Swapping residues in a nanobody against an SCP2 domain

The target is an SCP2 domain-containing protein from the TACK group.

Target sequence: MCGSMGRVKEEFSKIVEAMNSIEEARKLLQGWDKVLQFEIEGEEPFYLKVEGGEAKLFDGKHEKPDLTFKGPEEVFYKMATGELDPTKAYMMRKYQIVGPLPEAIKFGRVLDAVRKAR

Starting nanobody, numbered sequentially rather than by an antibody scheme: QVQLQESGGGLVQAGGSLRLSCAASGRTSSIEIMGWFRQAPGTEREFVAAIYREDGTTYYADSVKGRFTISIDKAKNTVYLQMNSLKPEDTAVYYCAAVAEIDDGNNYFYWGQGTQVTVSS

Predicted starting complex, target first:
């Protein structure tokens, strides 16, 4: 597979770096071992794995993700850059979440911690 | 499998207050999020507020922050929207919404029939 990175994954790589460096975000990752799959229309799929309090991005699809986020590239890009609130976007049905919402809410809190420190 | 019934709408003068209620029935234990949307004639339905049932975390549209408060009575499966400092632009049909997770891992949206709020100047 070619190693080119779509702009959504590129923004998520910056988010993951922040998740691993910002103390408030790191605290939320402790004991939260989860796989978050992203299936973005118009971009290659990627997933975020949280394990041992550390987050990493990987290309492709995981065999058993805990959560899957599906939707248009523009929506995910705007959410990643902070232009669009993920909870508002979800309630407006701009993207889908497959899997338990409490875990998605936890991820939202991690993203809030990142945004507050940026 | 979830039914929602709004109440509390009406006519109020600008600067006034109203409290909307939405009672949920049916498979209420599967509800994860409750919230409010509104729609004025000729516009798309827009998000107003949401509350996570388990921990009470709230989210608001920018246009209502500081004026509206969402709350939940988990025992009654009822969500409330306290609307203060109302403006004519708040005039709309207000819809209750619920998001519930069912046994297949999918999340489903449920809607009420709506309650009219009219704010006169």
């Amino acid at each position: 597979m070619c190693g080119s990175m779509g702009r959504v994954k590129e923004e998520f790589s910056k988010i993951v770096e922040a998740m691993n460096s910002i103390e408030e975000a790191r605290k939320l990752l402790q004991g939260w071992d989860k796989v978050l799959q992203f299936e973005i229309e118009g971009e290659e799929p990627f997933y975020l794995k949280v394990e041992g309090g550390e987050a990493k991005l990987f290309d492709g699809k995981h065999e058993k993700p805990d959560l899957t986020f599906k939707g248009p590239e523009e929506v995910f890009y705007k959410m990643a850059t902070g232009e669009l609130d993920p909870t508002k976007a979800y309630m407006m049905r701009k993207y889908q979440i497959v899997g338990p919402l409490p875990e998605a809410i936890k991820f939202g809190r991690v993203l809030d911690a990142v945004r507050k420190a940026r | 499998q979830v039914q929602l019934q709004e109440s509390g709408g009406g006519l109020v003068q600008a600067g006034g207050s109203l409290r909307l209620s939405c009672a949920a029935s049916g498979r209420t234990s599967s509800i994860e999020i409750m919230g409010w949307f509104r729609q004025a004639p000729g516009t798309e339905r827009e998000f107003v507020a949401a509350i996570y049932r388990e921990d009470g975390t709230t989210y608001y549209a920018d246009s209502v922050k500081g004026r509206f408060t969402i709350s939940i009575d988990k025992a009654k499966n009822t969500v409330y929207l306290q609307m203060n400092s109302l403006k004519p632009e708040d005039t709309a049909v207000y819809y209750c919404a619920a998001v519930a997770e069912i046994d297949d891992g999918n999340n489903y949206f449920y809607w009420g029939q709506g309650t009219q709020v009219t704010v006169s100047s």

Every structure and binding outcome here is a computed prediction, not a measurement.

1. For the F109L mutant, we'd expect far weaker binding than the starting design's. In the binder's CDR3 loop, F109 rests against target Y90, M91 and R93. Leucine stays hydrophobic but is smaller and branched, and may fit that surface poorly. The mutant cannot be placed reliably on the target, so this remains an inference.

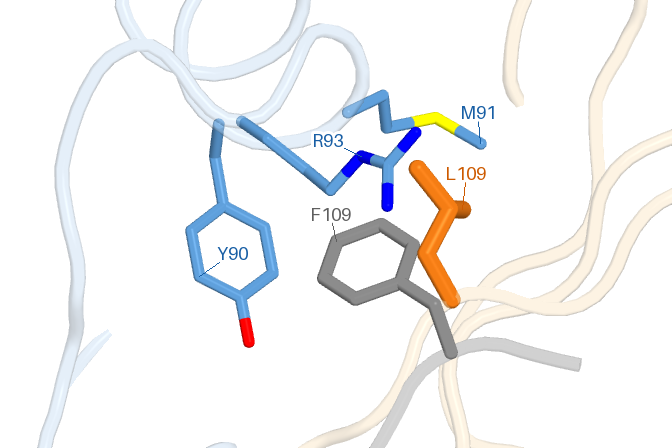
F109L beside target Y90, M91 and R93, with the old side chain gray, the new one orange and target residues blue. Only one of the repeated predictions is pictured each time, with dashes for its possible hydrogen bonds; some don't hold up in repeat predictions, and the text doesn't count them.

2. V99M has much lower predicted affinity than the current lead, still the starting design. Binder V99, also in CDR3, nestles against target Y90, M91 and L101. Methionine may be too long for this space, though no dependable complex emerges to check that.

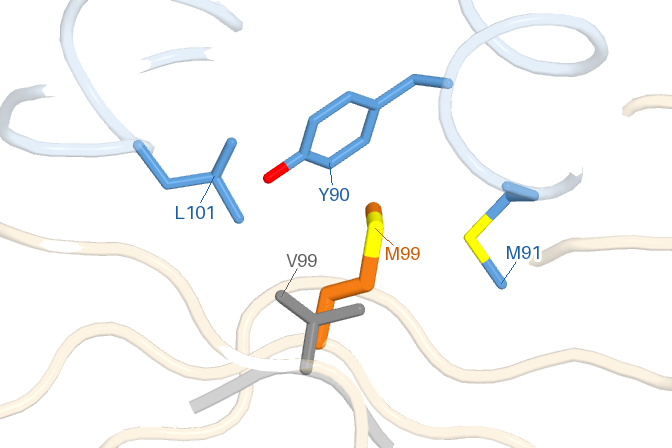
V99M with target Y90, M91 and L101.

3. The N107W mutant is expected to bind far more weakly than the current lead. Binder N107, in CDR3, hydrogen-bonds to the backbone of target I97 and G99 and touches L101. Tryptophan replaces its compact amide with a bulky double ring that probably cannot reproduce those bonds, and the binding arrangement becomes uncertain.

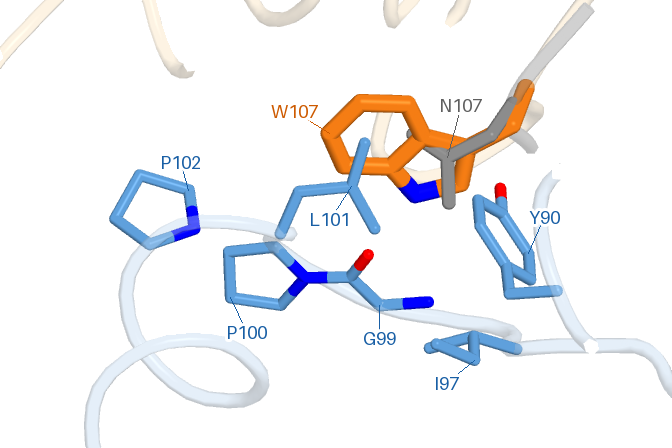
N107W laid onto the earlier design's pose, with target Y90, I97, G99 and L101.

4. The predicted effect of V99P on binding is favorable. Proline keeps valine's contacts with target Y90, M91 and L101. Elsewhere, binder A50 gains target M91 and binder E32 trades target L101 for I105, while binder I33 and F37 lose target L101 and M92, respectively. Proline restricts the backbone, so it may hold CDR3 in a useful shape. This mutant becomes the current lead.

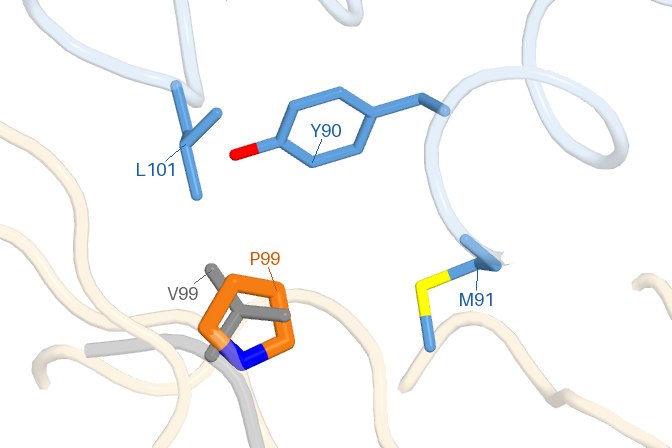
V99P with target Y90, M91 and L101.

5. If G105N is applied, binding is expected to go down. Binder G105, in CDR3, forms a main-chain hydrogen bond with target G99, which asparagine preserves. The added side chain gains nothing, however, and binder P99 loses target L101. Perhaps the loop needs glycine's backbone freedom to settle well.

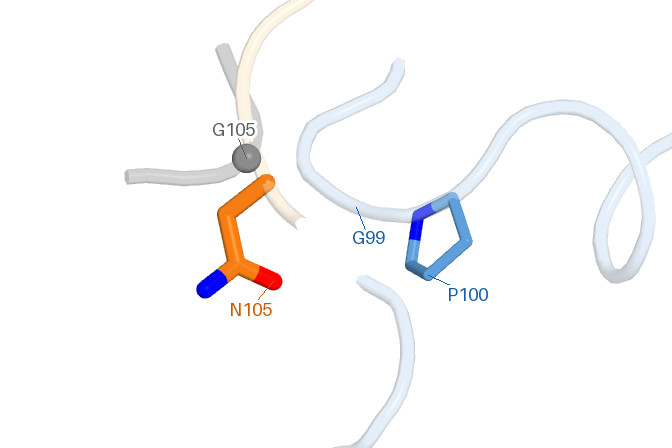
G105N with target G99 and P100.

6. Predicted affinity for F109Y is severely compromised. The new hydroxyl allows hydrogen bonds to the backbone of target Y90 and M91, but the ring no longer lies against Y90. Binder N107 gains target Y90, yet both it and binder G105 lose their bonds to target G99. Satisfying the hydroxyl may pull CDR3 out of position, costing more than the new bonds return.

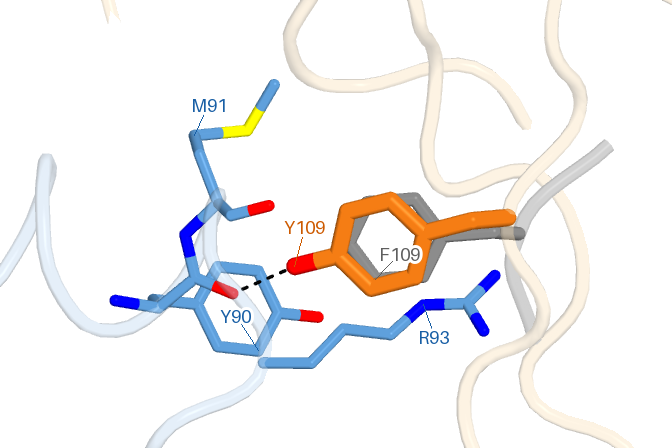
F109Y with target Y90, M91 and R93.

7. For N107T, we'd expect weaker binding than the current lead's. Threonine only grazes target Y90, I97 and L101, apparently too short to make asparagine's bonds to the target backbone. Binder G105 also loses target G99, and a new bond from binder E101 to the backbone of target L101 does not seem to compensate.

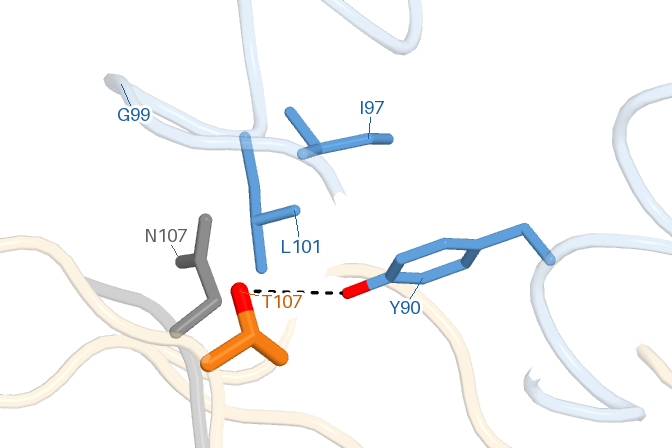
N107T with target Y90, I97, G99 and L101.

8. P99Q/E101I/N106W/N107H has much lower modelled affinity than the current lead. These CDR3 swaps replace the proline and the hydrogen-bonding asparagine, and put hydrophobic groups where binder E101 and N106 merely brushed target P100 and V98. With no trustworthy structure, the loss cannot be assigned to any one swap.

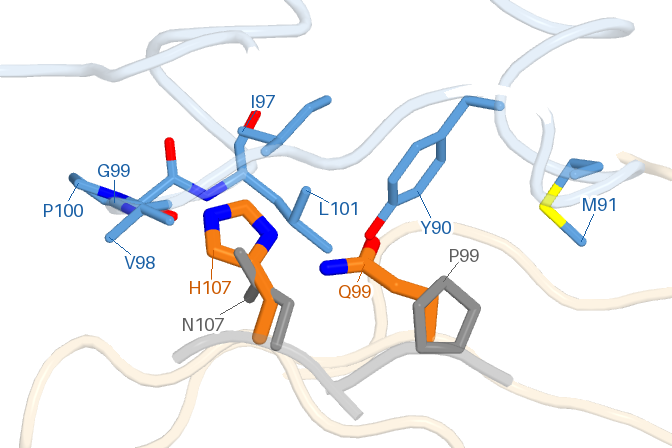
N107H and P99Q laid onto the earlier design's pose, with target Y90, M91 and I97 through L101.

9. I33W/M34W/N107E/F109Y is expected to show far weaker binding than the current lead. In CDR1, binder I33 touches target M91 and binder M34 lies at its fringe, so tryptophans could crowd it. Glutamate cannot donate hydrogen bonds as N107 does, and F109Y was already unfavorable alone. No reliable complex is available to separate these possibilities.

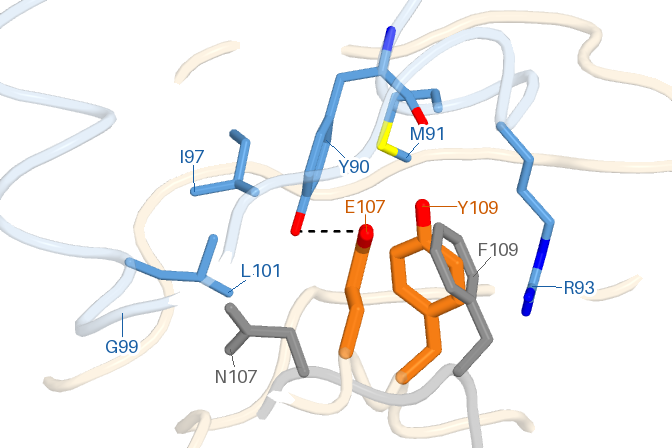
N107E and F109Y with target Y90, M91, R93, I97, G99 and L101.

10. F109L, now tested alongside P99, is predicted to be strongly unfavorable. The ring that met target Y90, M91 and R93 is gone, and again the binder finds no convincing placement. The proline evidently does not rescue leucine here.

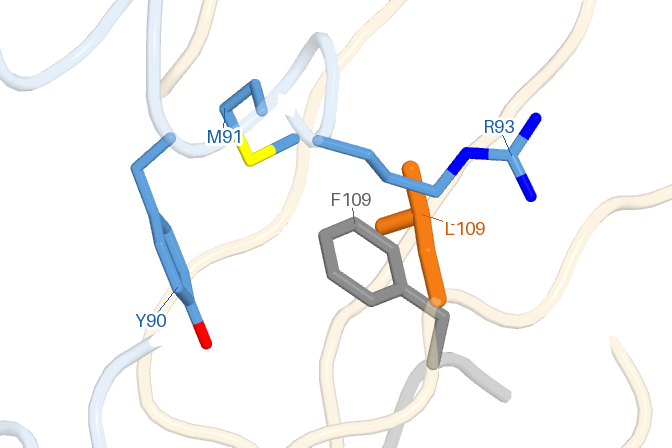
F109L with target Y90, M91 and R93.

11. If Y52R/T57V/Y59D/N107R is applied, computed binding drops sharply. In CDR2, binder Y52 and Y59 both hydrogen-bond to target T87 and lean on I105 and D85, respectively, while binder T57 has no lasting contact. Aspartate at 59 might repel target D85, and arginine might be too long at 107, but the mutant's geometry is too uncertain to tell.

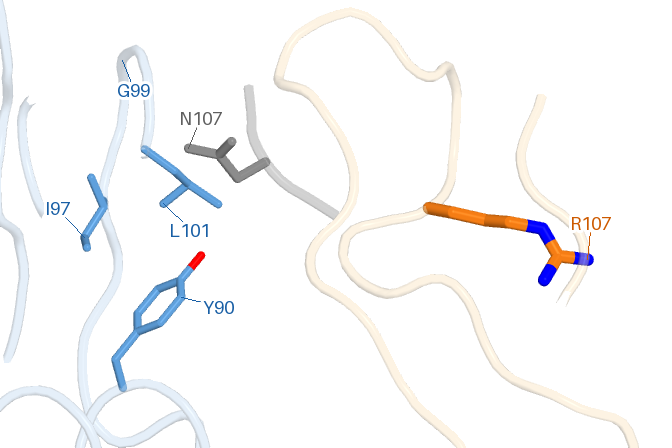
N107R laid onto the earlier design's pose, with target Y90, I97, G99 and L101.

12. Expected affinity for G105S is badly compromised. Unlike glycine, serine makes no persistent contact with the target, and binder N107 loses its hold on target G99 and L101. This again suggests that the loop prefers glycine, although side-chain size does not explain why serine disrupts more than asparagine.

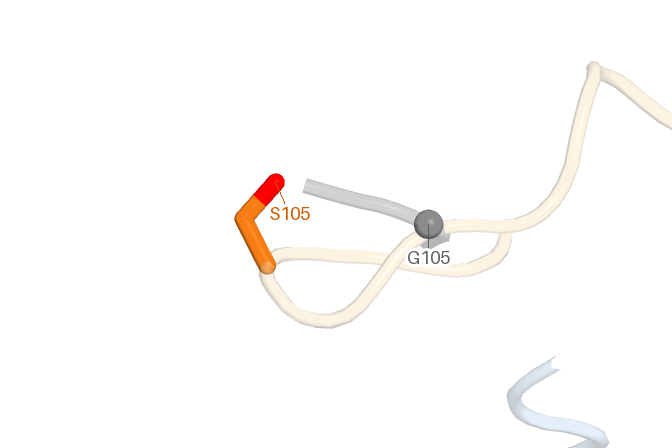
G105S with the old binder laid onto the new pose and no target residue near enough to draw.

13. For N107H alone, we'd expect far stronger binding than the current lead's. Histidine keeps the bond to the target's G99 backbone, exchanges the I97 bond for one to Y90, and sits against Y90, I97 and L101. Its small polar ring seems to combine hydrogen bonding with a snug fit, without tryptophan's bulk. Mutant 8 contained this same swap, showing how a combination can hide a useful change. V99P/N107H becomes the current lead.

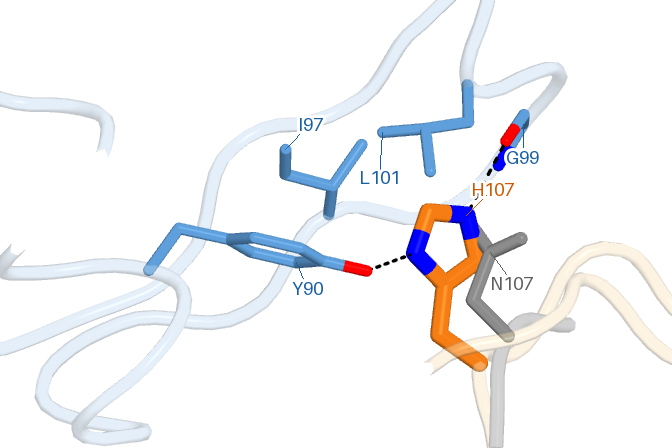
N107H with target Y90, I97, G99 and L101.

14. The reversion P99V has much lower predicted affinity than the current lead. Proline touches target Y90 and M91, whereas valine reaches only M91. Binder E32 also loses target P102 and I105, although binder I33 and F37 regain their earlier contacts. These distant shifts suggest that proline helps set how the whole nanobody sits.

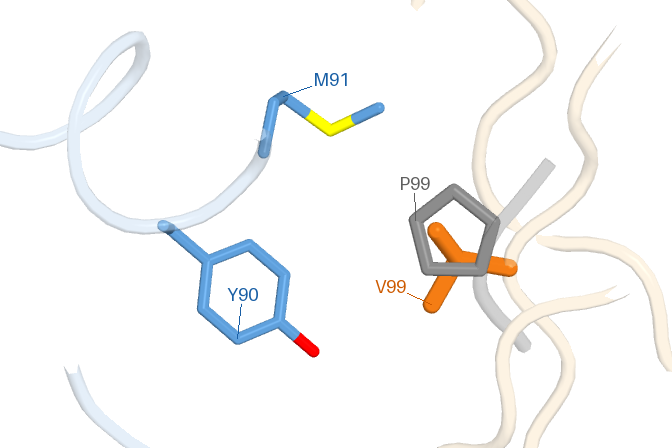
P99V with target Y90 and M91.

15. E32Y/Y52L/E101Q/F109M is predicted to bind more strongly than the current lead. Binder Y32, in CDR1, meets target L101, P102 and I105 as glutamate did, and a ring plausibly suits that nonpolar patch better than a charge. Binder L52 keeps target I105 but gives up T87, and binder Q101 remains peripheral. Binder M109 retains target M91 and R93 without Y90, perhaps flexing to fit where leucine could not. No swap can be credited individually, and all pass into the new lead.

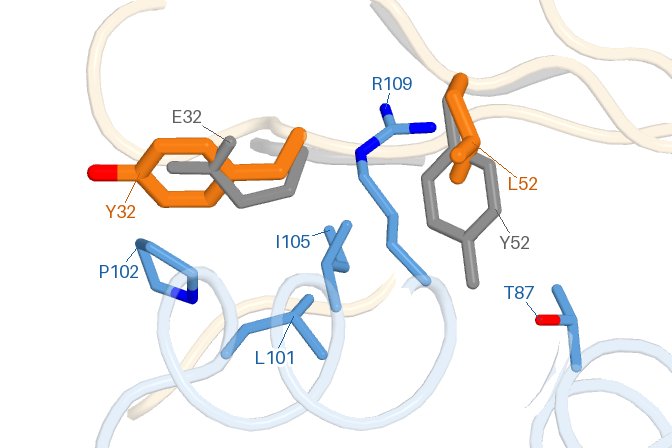
E32Y and Y52L with target T87, L101, P102, I105 and R109.

16. The computed verdict on A97W is strongly unfavorable. Binder A97, at the base of CDR3, scarcely reaches target M91. Tryptophan makes fuller contact, but binder F47 loses target K88, and binder Y59 loses target D85 and its bond to T87. The large ring may wedge that side of the interface apart.

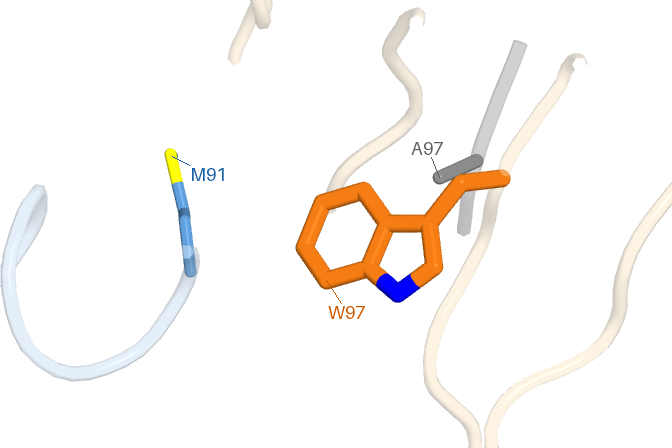
A97W with target M91.

17. If L52K/D55G/D104V/G105S is applied, binding is predicted to fall steeply. Binder D55, in CDR2, loses its salt bridge to target R109, and lysine at 52 touches target T87 instead of I105. Binder V104 remains marginal, while S105 this time keeps the main-chain bond to target G99. The lost charge pair and hydrophobic contact are plausible causes, despite new bonds from binder Q101, but neither is isolated.

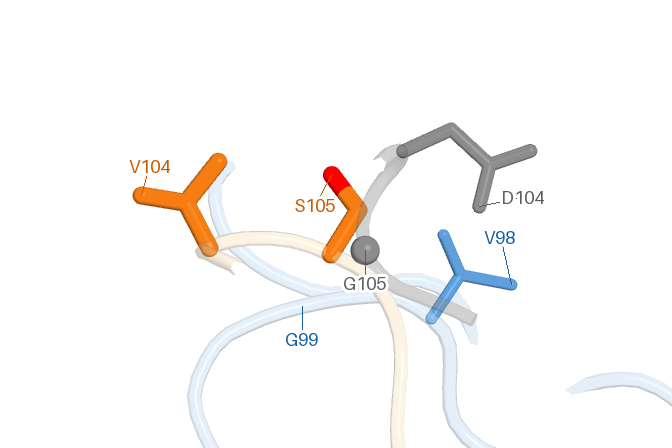
G105S and D104V with target V98 and G99.

18. Predicted affinity for L52I is essentially unaltered. Both isomers rest against target I105, suggesting that this contact tolerates either branching pattern. The current lead keeps leucine.

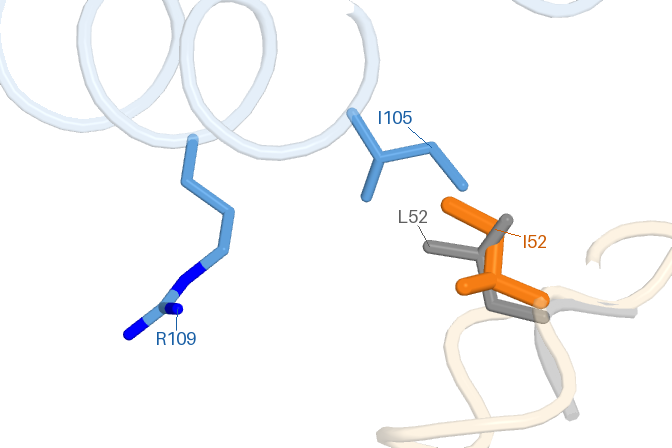
L52I with target I105 and R109.

19. For L52W/Y59H/A97L/G105I, we'd expect weaker binding than the current lead's. Binder W52 adds a hydrogen bond to target T87, binder H59 adds one to target D85, and binder I105 keeps the bond to target G99. Binder L97 now presses on target M91 while binder M109 loses it, hinting at competition for space. Binder residues 59 and 60 also let go of target K88. The contacts do not reveal which swap costs most.

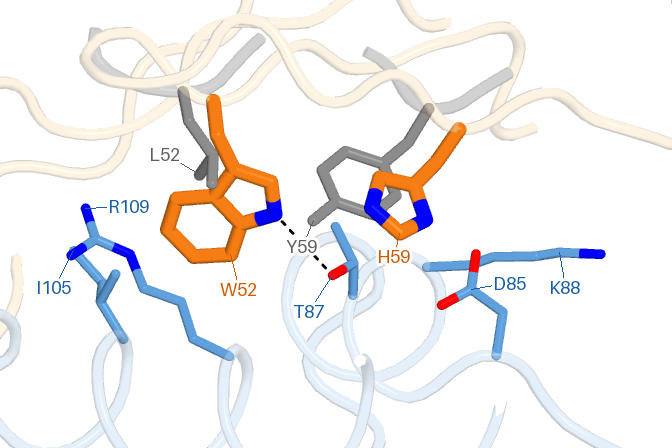
Y59H and L52W with target D85, T87, K88, I105 and R109.

The best design overall is mutant 15, which carries E32Y/Y52L/V99P/E101Q/N107H/F109M and is predicted to bind far more strongly than the starting nanobody.

Final sequence: QVQLQESGGGLVQAGGSLRLSCAASGRTSSIYIMGWFRQAPGTEREFVAAILREDGTTYYADSVKGRFTISIDKAKNTVYLQMNSLKPEDTAVYYCAAPAQIDDGNHYMYWGQGTQVTVSS

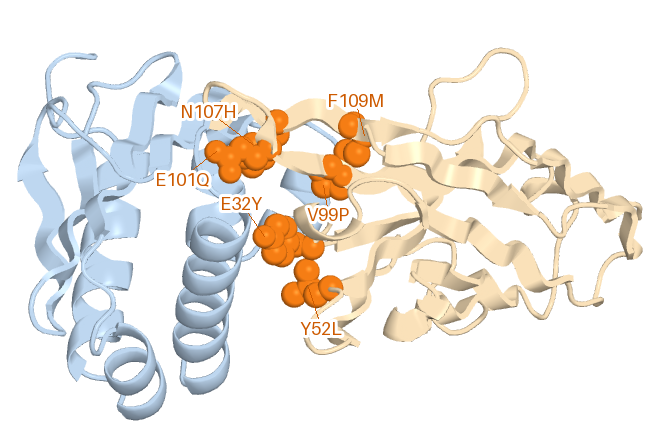
The whole final complex, with the target pale blue, the binder pale orange and side chains that differ from the start as orange spheres.

The predictions favor a binder that surrounds target M91 with nonpolar side chains, here I33, F37, F47, A50, P99 and M109, while CDR3 hydrogen-bonds to the backbone of target G99. The best-supported choices are proline at binder position 99, glycine at 105 and histidine at 107, where a compact polar ring also engages target Y90. Position 109 accepts phenylalanine or, in the combination tested, methionine.

Around this core, the predictions favor binder Y32 on the target's L101, P102 and I105 patch, leucine or isoleucine at 52, binder D55 opposite target R109, and binder Y59 beside target T87, though this evidence comes mostly from combined swaps. They disfavor leucine or tyrosine at 109, methionine at 99, tryptophan at 97 or 107, threonine at 107, and added side chains at 105. Even a swap that makes new contacts can lower predicted affinity if it displaces existing ones.